Biochemist: The starting design is a 94-residue helical minibinder, and its target is a putative acetyltransferase from Alphaproteobacteria.

Target sequence: MTFRQARATDHARLFDIWHAAVVATHHFLSEADLAEIAGVVKDQYLPNADFSVFADASDRPLGFMGCTDNNIDALFIDPAAHGQGIGKQFIAKMKELFDTVTVQVNEQQPQAHAFYKACGFVDVRRDPLDDAGRPFPIIHMAWRKAS

Starting design: MEELFEEIREMIENARSRGQRRAREELLRMFDEFERDFREALRRGGEGFEEAFERLKRFYLSMLALYLLMLEESDIPRAIYVFGRMAERVREES

Predicted structure:
Amino acid sequence: MTFRQARATDHARLFDIWHAAVVATHHFLSEADLAEIAGVVKDQYLPNADFSVFADASDRPLGFMGCTDNNIDALFIDPAAHGQGIGKQFIAKMKELFDTVTVQVNEQQPQAHAFYKACGFVDVRRDPLDDAGRPFPIIHMAWRKAS
Amino acid sequence: MEELFEEIREMIENARSRGQRRAREELLRMFDEFERDFREALRRGGEGFEEAFERLKRFYLSMLALYLLMLEESDIPRAIYVFGRMAERVREES
């Protein structure tokens, strides 16, 4: 399994990974809305952003990650490749590159929170509901290398 | 209305996708276009609200696309909530 930067020839595969993950977990979207969203992701966002991938022996991406410096902005794993520890390998690569790694998770999505906890991240602050009572708290998590 | 507009701009500015500067700039441009058309429709006694609403919908779907790509599973309820608030305010003014 090889860690590398995504190339333009990967974009169709990254879109497939993203689409499979979203369809499996976001059933509230109508087919028409999902198709419009998918078009924007495919044609506008994926080609204009930098991603890292883990690829199999055939150089086929199994997942991708977007980062800003030491912050994880996005992490998607092909659902068909779940259980192979690919998410943990992305985290391990970040730990090699940085003394501190950060991520933000929605408090209402506990599976992502549990994943990062299992990877050694700790909660460092919680952005509360806003003054208008919006129910969207964000947990800011960090991992720090032991000295 | 002005508070809600500022909230939308703040959401775009503070998105976890800070490294996606191009996407944030495009979202701000789309929202500016909506705001311009909405205010013009108000000035014309409601003529043009349908077009302004279509711009709001396209903005919303593009914002959801960014959240679904960059904010894995975590912030979709917030985007739905904010769009719902915007759609209600547009209908109230039409």
């Amino acid at each position: 399994m090889t860690f590398r930067q995504a190339r333009a020839t990967d974009h169709a595969r990254l879109f497939d990974i993203w689409h499979a993950a979203v369809v499996a977990t976001h059933h509230f979207l109508s087919e028409a809305d999902l198709a419009e969203i998918a078009g924007v992701v495919k044609d506008q966002y994926l080609p204009n952003a930098d991603f890292s991938v883990f690829a199999d022996a055939s150089d086929r991406p199994l997942g991708f990650m977007g980062c800003t410096d030491n912050n994880i902005d996005a992490l998607f794993i092909d659902p068909a490749a779940h259980g192979q520890g690919i998410g943990k390998q992305f985290i391990a690569k970040m730990k090699e590159l940085f003394d501190t790694v950060t991520v933000q998770v929605n408090e209402q999505q506990p599976q992502a929170h549990a994943f990062y906890k299992a990877c050694g991240f700790v909660d460092v602050r919680r952005d509360p509901l806003d003054d208008a009572g919006r129910p969207f708290p964000i947990i800011h998590m960090a991992w720090r290398k032991a000295s | 209305m002005e508070e809600l507009f500022e909230e939308i701009r703040e959401m775009i500015e503070n998105a976890r996708s800070r490294g996606q500067r191009r996407a944030r700039e495009e979202l701000l441009r789309m929202f500016d276009e909506f705001e311009r058309d909405f205010r013009e429709a108000l000035r014309r006694g409601g003529e043009g609200f349908e077009e302004a609403f279509e711009r709001l919908k396209r903005f919303y779907l593009s914002m959801l696309a960014l959240y679904l790509l960059m904010l894995e599973e975590s912030d979709i309820p917030r985007a739905i909530y904010v769009f719902g608030r915007m759609a209600e305010r547009v209908r109230e003014e039409s």

How does the binder sit?

Structural biologist: Every structure and binding effect discussed here is a computational prediction, not a measurement. The binder's third helix lays Leu61, Leu64, Ala65, Leu66, Leu68, Leu69 and Met70 along a largely hydrophobic surface that includes the target's Trp18, Ile37, Tyr45 and Phe51. Its fourth helix meets target Phe28, Arg134 and Phe136, while the loop after its first helix reaches target Thr68 and Gln104.

Biochemist: True or false for the first trial: relative to the starting design, Leu69Tyr with Tyr81Arg would favor binding.

Structural biologist: False; the pair is predicted to strongly disfavor binding. Binder Leu69 nestles among target Trp18, Tyr45, Leu46, Phe51 and Phe64, and binder Tyr81 lies against target Arg134 and Phe136. The variant cannot be placed reliably, so any explanation is inference. Tyrosine may crowd the hydrophobic pocket, and arginine puts a positive charge beside the target's own.

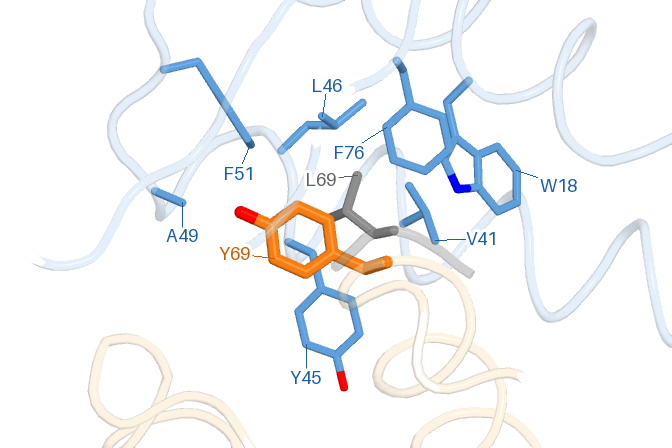
Leu69Tyr near target Trp18, Tyr45, Leu46 and Phe51, with the old side chain gray, the new one orange and target residues blue. Each close-up shows one of several predicted models, with close polar atoms joined by dashes; only those that persist from model to model count as bonds in the text.

Biochemist: Does Gly19Thr with Leu69Val improve complementarity at the interface?

Structural biologist: No, predicted binding worsens greatly, and no dependable complex emerges. Valine is shorter than leucine and may leave that same pocket underfilled. Binder Gly19 makes a backbone hydrogen bond to target Thr68, which could suffer if the less flexible threonine reshapes the loop. Either mutation could be responsible.

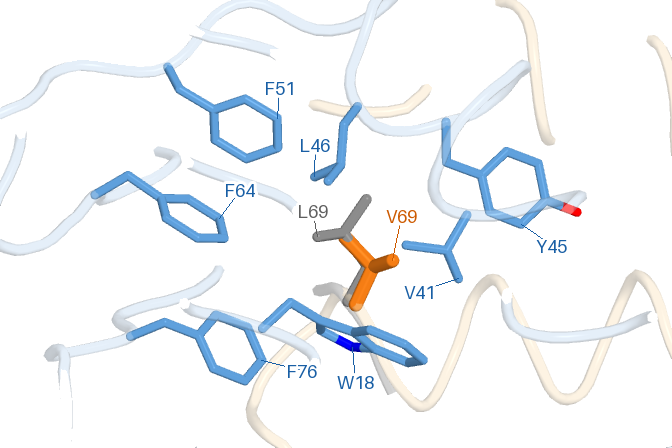
Leu69Val among target Trp18, Tyr45, Phe51 and Phe64.

Biochemist: Determine whether binding rises after Ala65Met with Leu69Phe.

Structural biologist: No, it falls steeply in the prediction. Binder Ala65 tucks its methyl group against target Ile37, Val40 and Tyr45, one helical turn from binder Leu69. The new contacts are uncertain, but both replacements are hydrophobic and larger, which suggests a problem of fit.

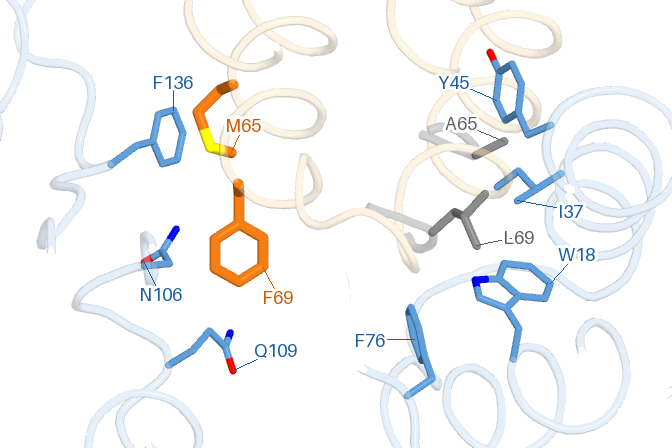
Leu69Phe and Ala65Met laid onto the earlier design's pose, near target Trp18, Ile37, Tyr45 and Phe76.

Biochemist: Suppose Ala65Val is introduced alone. What happens to binding?

Structural biologist: Predicted binding decreases sharply, leaving no convincing placement for the binder. Valine adds just two methyl groups, so the space against target Ile37, Val40 and Tyr45 is probably tight. Its branch next to the backbone also suits a helix less well than alanine does.

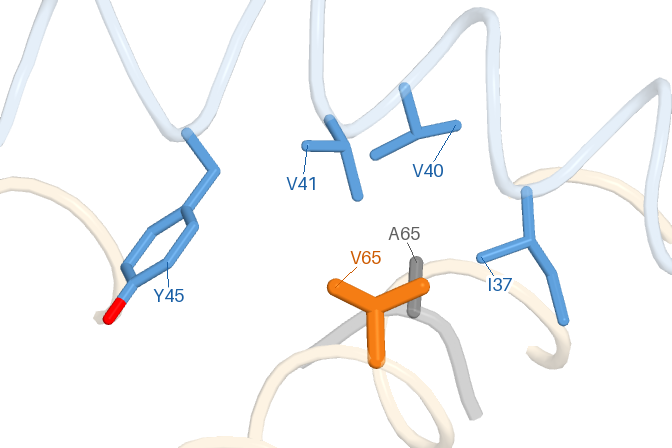
Ala65Val beside target Ile37, Val40, Val41 and Tyr45.

Biochemist: Rate Leu27Phe with Glu73Asn as positive, negative or null for affinity.

Structural biologist: Negative, most likely, and by a wide computed margin. Leu27, in the binder's second helix, only grazes target Tyr45, and Glu73, in its fourth, brushes target Thr25, His26 and Gln109. These light contacts don't explain so large a loss, and the variant offers no trustworthy structure to inspect.

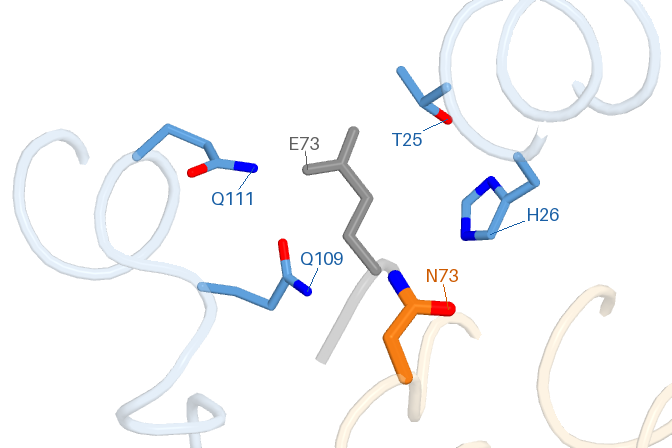
Glu73Asn laid onto the earlier design's pose, near target Thr25, His26, Gln109 and Gln111.

Biochemist: What would you expect if Glu72Ile were applied to the binder?

Structural biologist: Expect weaker binding, likely, though the drop is smaller than in the preceding trials. Glu72, at the start of the binder's fourth helix, has no consistent target partner, and the variant's position is unresolved. The contacts leave this result unexplained.

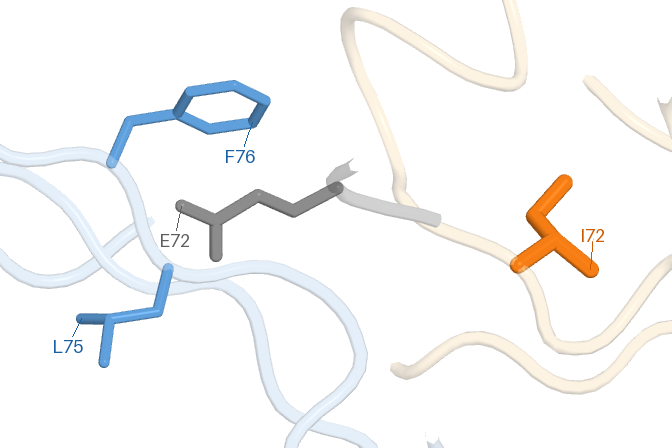
Glu72Ile laid onto the earlier design's pose, near target Leu75 and Phe76.

Biochemist: True or false: relative to the running best, still the starting design, Leu68Lys would favor binding.

Structural biologist: False; it is predicted to disfavor binding heavily. Binder Leu68 fits against target Trp18, Val22, His26 and Ile37, and its backbone hydrogen-bonds to that tryptophan. Lysine gives no settled arrangement, plausibly because its charge would have to shed water to enter a mostly nonpolar recess.

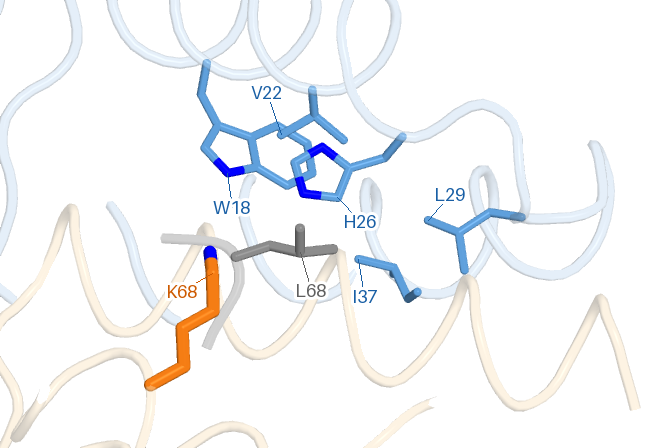
Leu68Lys laid onto the earlier design's pose, among target Trp18, Val22, His26 and Ile37.

Biochemist: Does Leu68Arg improve complementarity there?

Structural biologist: No, modelled binding is much worse, again without a reliable complex. Arginine can stack on aromatic rings such as target Trp18, but its long, charged side chain apparently cannot replace leucine's compact fit against target Val22 and Ile37.

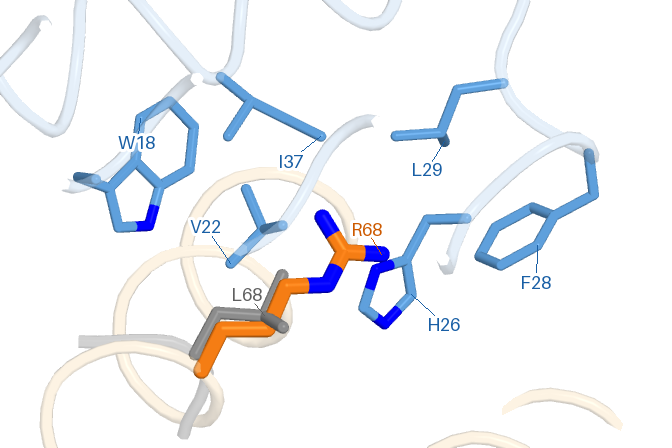
Leu68Arg among target Trp18, Val22, His26, Phe28 and Ile37.

Biochemist: Determine whether binding rises after Leu66Asp.

Structural biologist: No, computed binding falls a long way. Binder Leu66 rests on target Tyr45. Where aspartate would sit is unclear, but it probably gives up that hydrophobic contact and brings a negative charge near the ring. It is also a poor helix former.

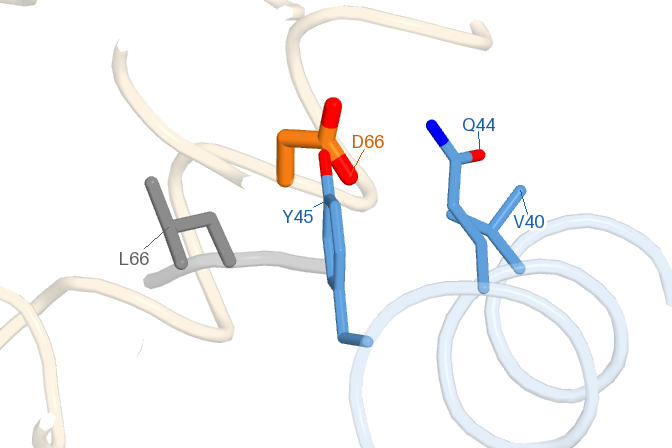
Leu66Asp laid onto the earlier design's pose, near target Val40, Gln44 and Tyr45.

Biochemist: If Ala65Val and Glu73Gln go in together, what happens to binding?

Structural biologist: It decreases greatly in the prediction, with no clear docking arrangement. Glutamine removes a charge at the fringe of the interface, near target Thr25, His26 and Gln109. Valine facing target Ile37, Val40 and Tyr45 is already very costly alone, and the second mutation does not rescue it.

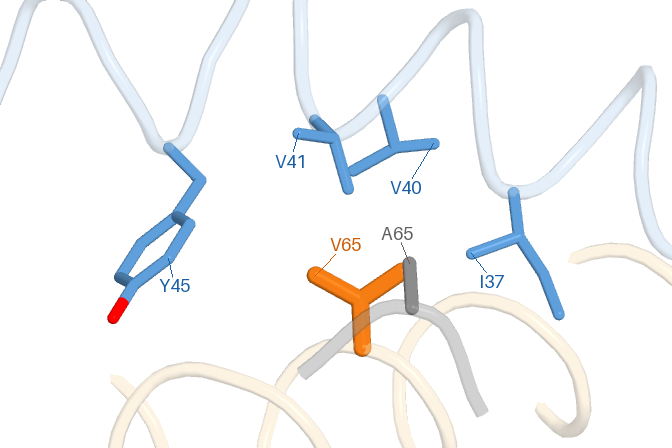
Ala65Val with target Ile37, Val40, Val41 and Tyr45.

Biochemist: Rate Glu7Val with Ala65Leu as positive, negative or null for affinity.

Structural biologist: Most likely negative, with a large predicted loss and no credible bound structure. Glu7, in the binder's first helix, makes no lasting target contact. Suspicion therefore falls on leucine, which, like valine and methionine, may be too bulky for alanine's place against target Ile37, Val40 and Tyr45, though this trial doesn't isolate it.

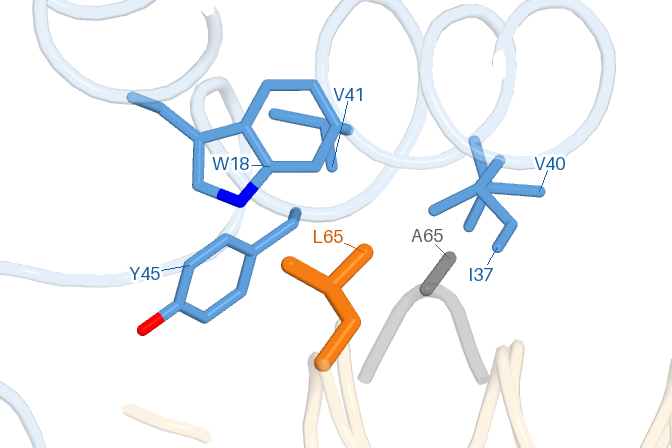
Ala65Leu near target Trp18, Ile37, Val40 and Tyr45.

Biochemist: What would you expect from Leu68Tyr with Ser74Asp?

Structural biologist: Expect much weaker binding, likely. Tyrosine brings a broad ring and a hydroxyl to leucine's recess by target Trp18 and Val22. Binder Ser74 touches target Asn106 and makes a backbone hydrogen bond to it, a close approach that a charged aspartate might disturb. With the variant's geometry in doubt, both remain possible causes.

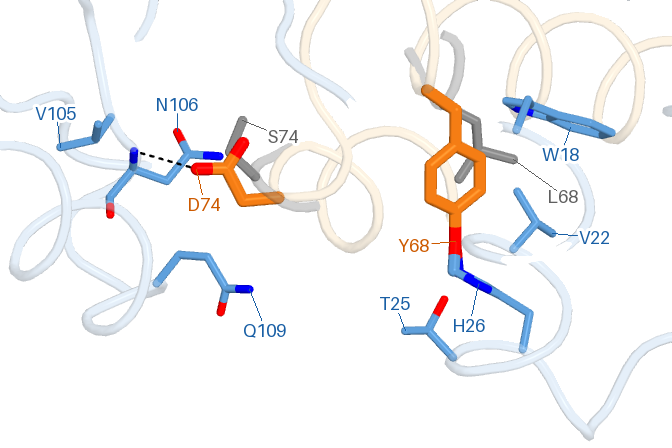
Leu68Tyr and Ser74Asp near target Trp18, Val22, His26 and Asn106.

Biochemist: True or false: relative to the running best, Leu66Ala with Asp75Ser would favor binding.

Structural biologist: False; predicted binding is far weaker, and the binder finds no definite seat. Alanine probably cannot cover target Tyr45 as leucine does. Asp75, in the binder's fourth helix, only skims target Asn106 and Ile138, but its replacement could contribute too.

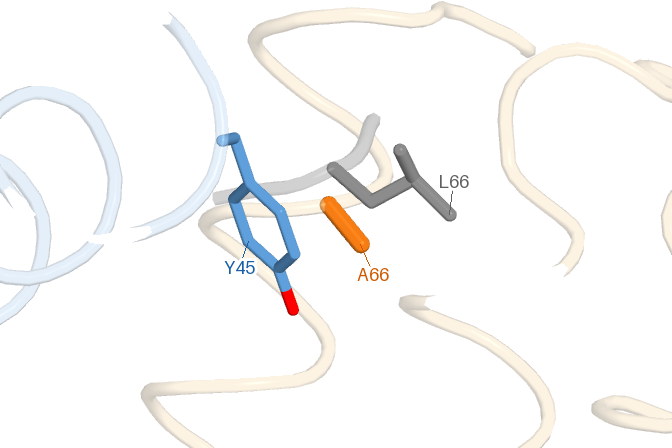
Leu66Ala beside target Tyr45.

Biochemist: Does Leu66Phe with Asp75Gln improve complementarity at the interface?

Structural biologist: Yes, predicted binding improves greatly, and both mutations carry forward in the new running best. Binder Phe66 keeps the contact with target Tyr45, now pairing two aromatic rings, while binder Gln75 has no regular target partner.

Elsewhere, binder Gln20 settles against target Asp50 and hydrogen-bonds to its backbone. Binder Ala23 trades its contact with target Tyr45 for a hydrogen bond between its backbone and that of target Asn48, and binder Ser74 loses its packing against target Asn106. Phenylalanine's broader surface is an attractive explanation, consistent with the aspartate and alanine results, but neither mutation appears alone, so the credit cannot be divided.

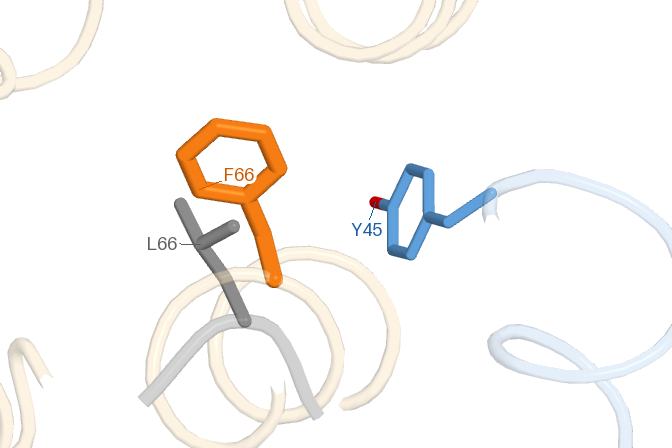
Leu66Phe beside target Tyr45.

Biochemist: Determine whether binding rises after Leu71Gly is added to that design.

Structural biologist: Yes, predicted binding rises, and this becomes the running best. Leu71, in the loop between the binder's third and fourth helices, presses on target Ala74 and Phe76, whereas glycine just brushes target Asp73 and Ala74. Binder Met70 loses its contact with target Phe51, but binder Ser74 gains a backbone-to-backbone hydrogen bond with target Phe136. Two contacts familiar from the starting design also firm up: binder Leu68 with target Trp18, and binder Leu69 with target Tyr45. Perhaps a smaller, more flexible connector lets the flanking helices settle better.

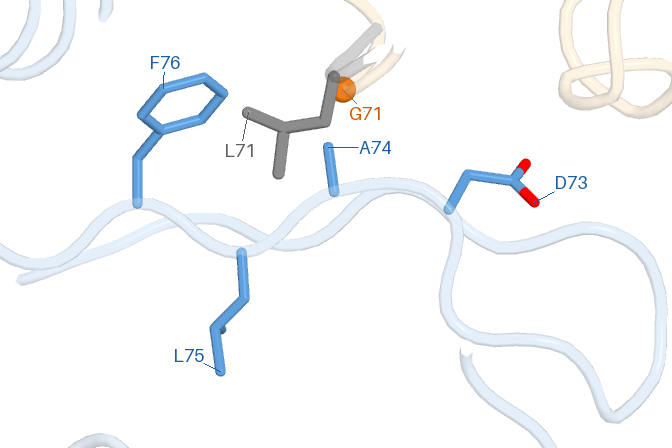
Leu71Gly near target Asp73, Ala74, Leu75 and Phe76.

Biochemist: Suppose Arg16Gln and Leu68Gly are introduced into the running best. What happens to binding?

Structural biologist: Predicted binding decreases, so neither is kept. In the binder's first loop, Arg16 leans on target Gln104, while glutamine makes only glancing contact with target Thr68. Binder Gly68 gives up leucine's contacts with target Trp18, Val22, His26 and Ile37, including the hydrogen bond, and merely grazes target Phe76.

Binder Arg18 also loses its backbone hydrogen bond to target Thr68, and binder Met30 and Leu64 come away from target Tyr45 and Ile37, respectively. An emptied recess may loosen the wider interface, although the loop mutation could share the blame.

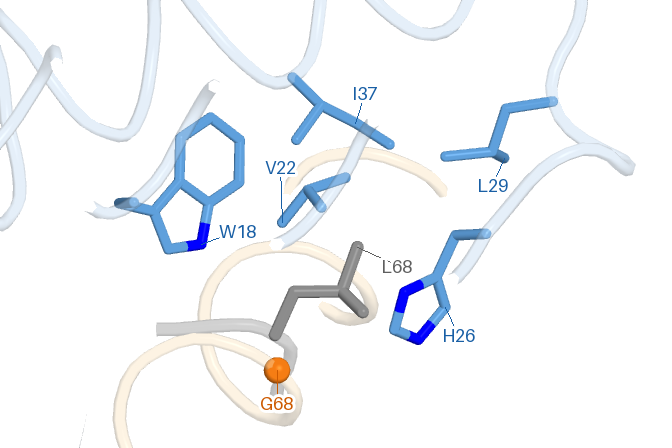
Leu68Gly with target Trp18, Val22, His26, Leu29 and Ile37.

Biochemist: Which design ranks best overall?

Structural biologist: The one carrying Leu66Phe, Leu71Gly and Asp75Gln. It is predicted to bind far better than the starting design, and its interface is modelled with confidence.

Final design: MEELFEEIREMIENARSRGQRRAREELLRMFDEFERDFREALRRGGEGFEEAFERLKRFYLSMLAFYLLMGEESQIPRAIYVFGRMAERVREES

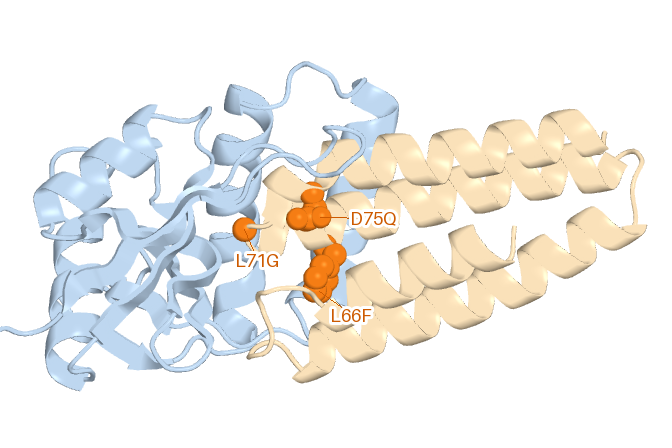
The whole final complex, with the target pale blue, the binder pale orange and the side chains that differ from the start as orange spheres.

Biochemist: So what does this target want from a binder?

Structural biologist: The predictions favor a closely fitted hydrophobic face on the binder's third helix. That means a small alanine at 65 against target Ile37, Val40 and Tyr45, leucine at 68 by target Trp18 and Val22, and leucine at 69 in the aromatic pocket, although every replacement at 69 comes with a second mutation. Binder position 66 seems to need a large hydrophobic side chain on target Tyr45, with phenylalanine, accompanied by glutamine at 75, faring best.

Around that core, they favor glycine at binder position 71. In the best design, backbone hydrogen bonds reach target Asn48, Asp50, Thr68 and Phe136, and binder Arg22 and Lys57 form salt bridges with target Asp50 and Asp33, respectively. On the binder, the predictions argue against extra bulk at 65, a small or acidic residue at 66, positive charge at 68 and isoleucine at 72, and more tentatively against shrinking Leu68 or Leu69 or making either aromatic.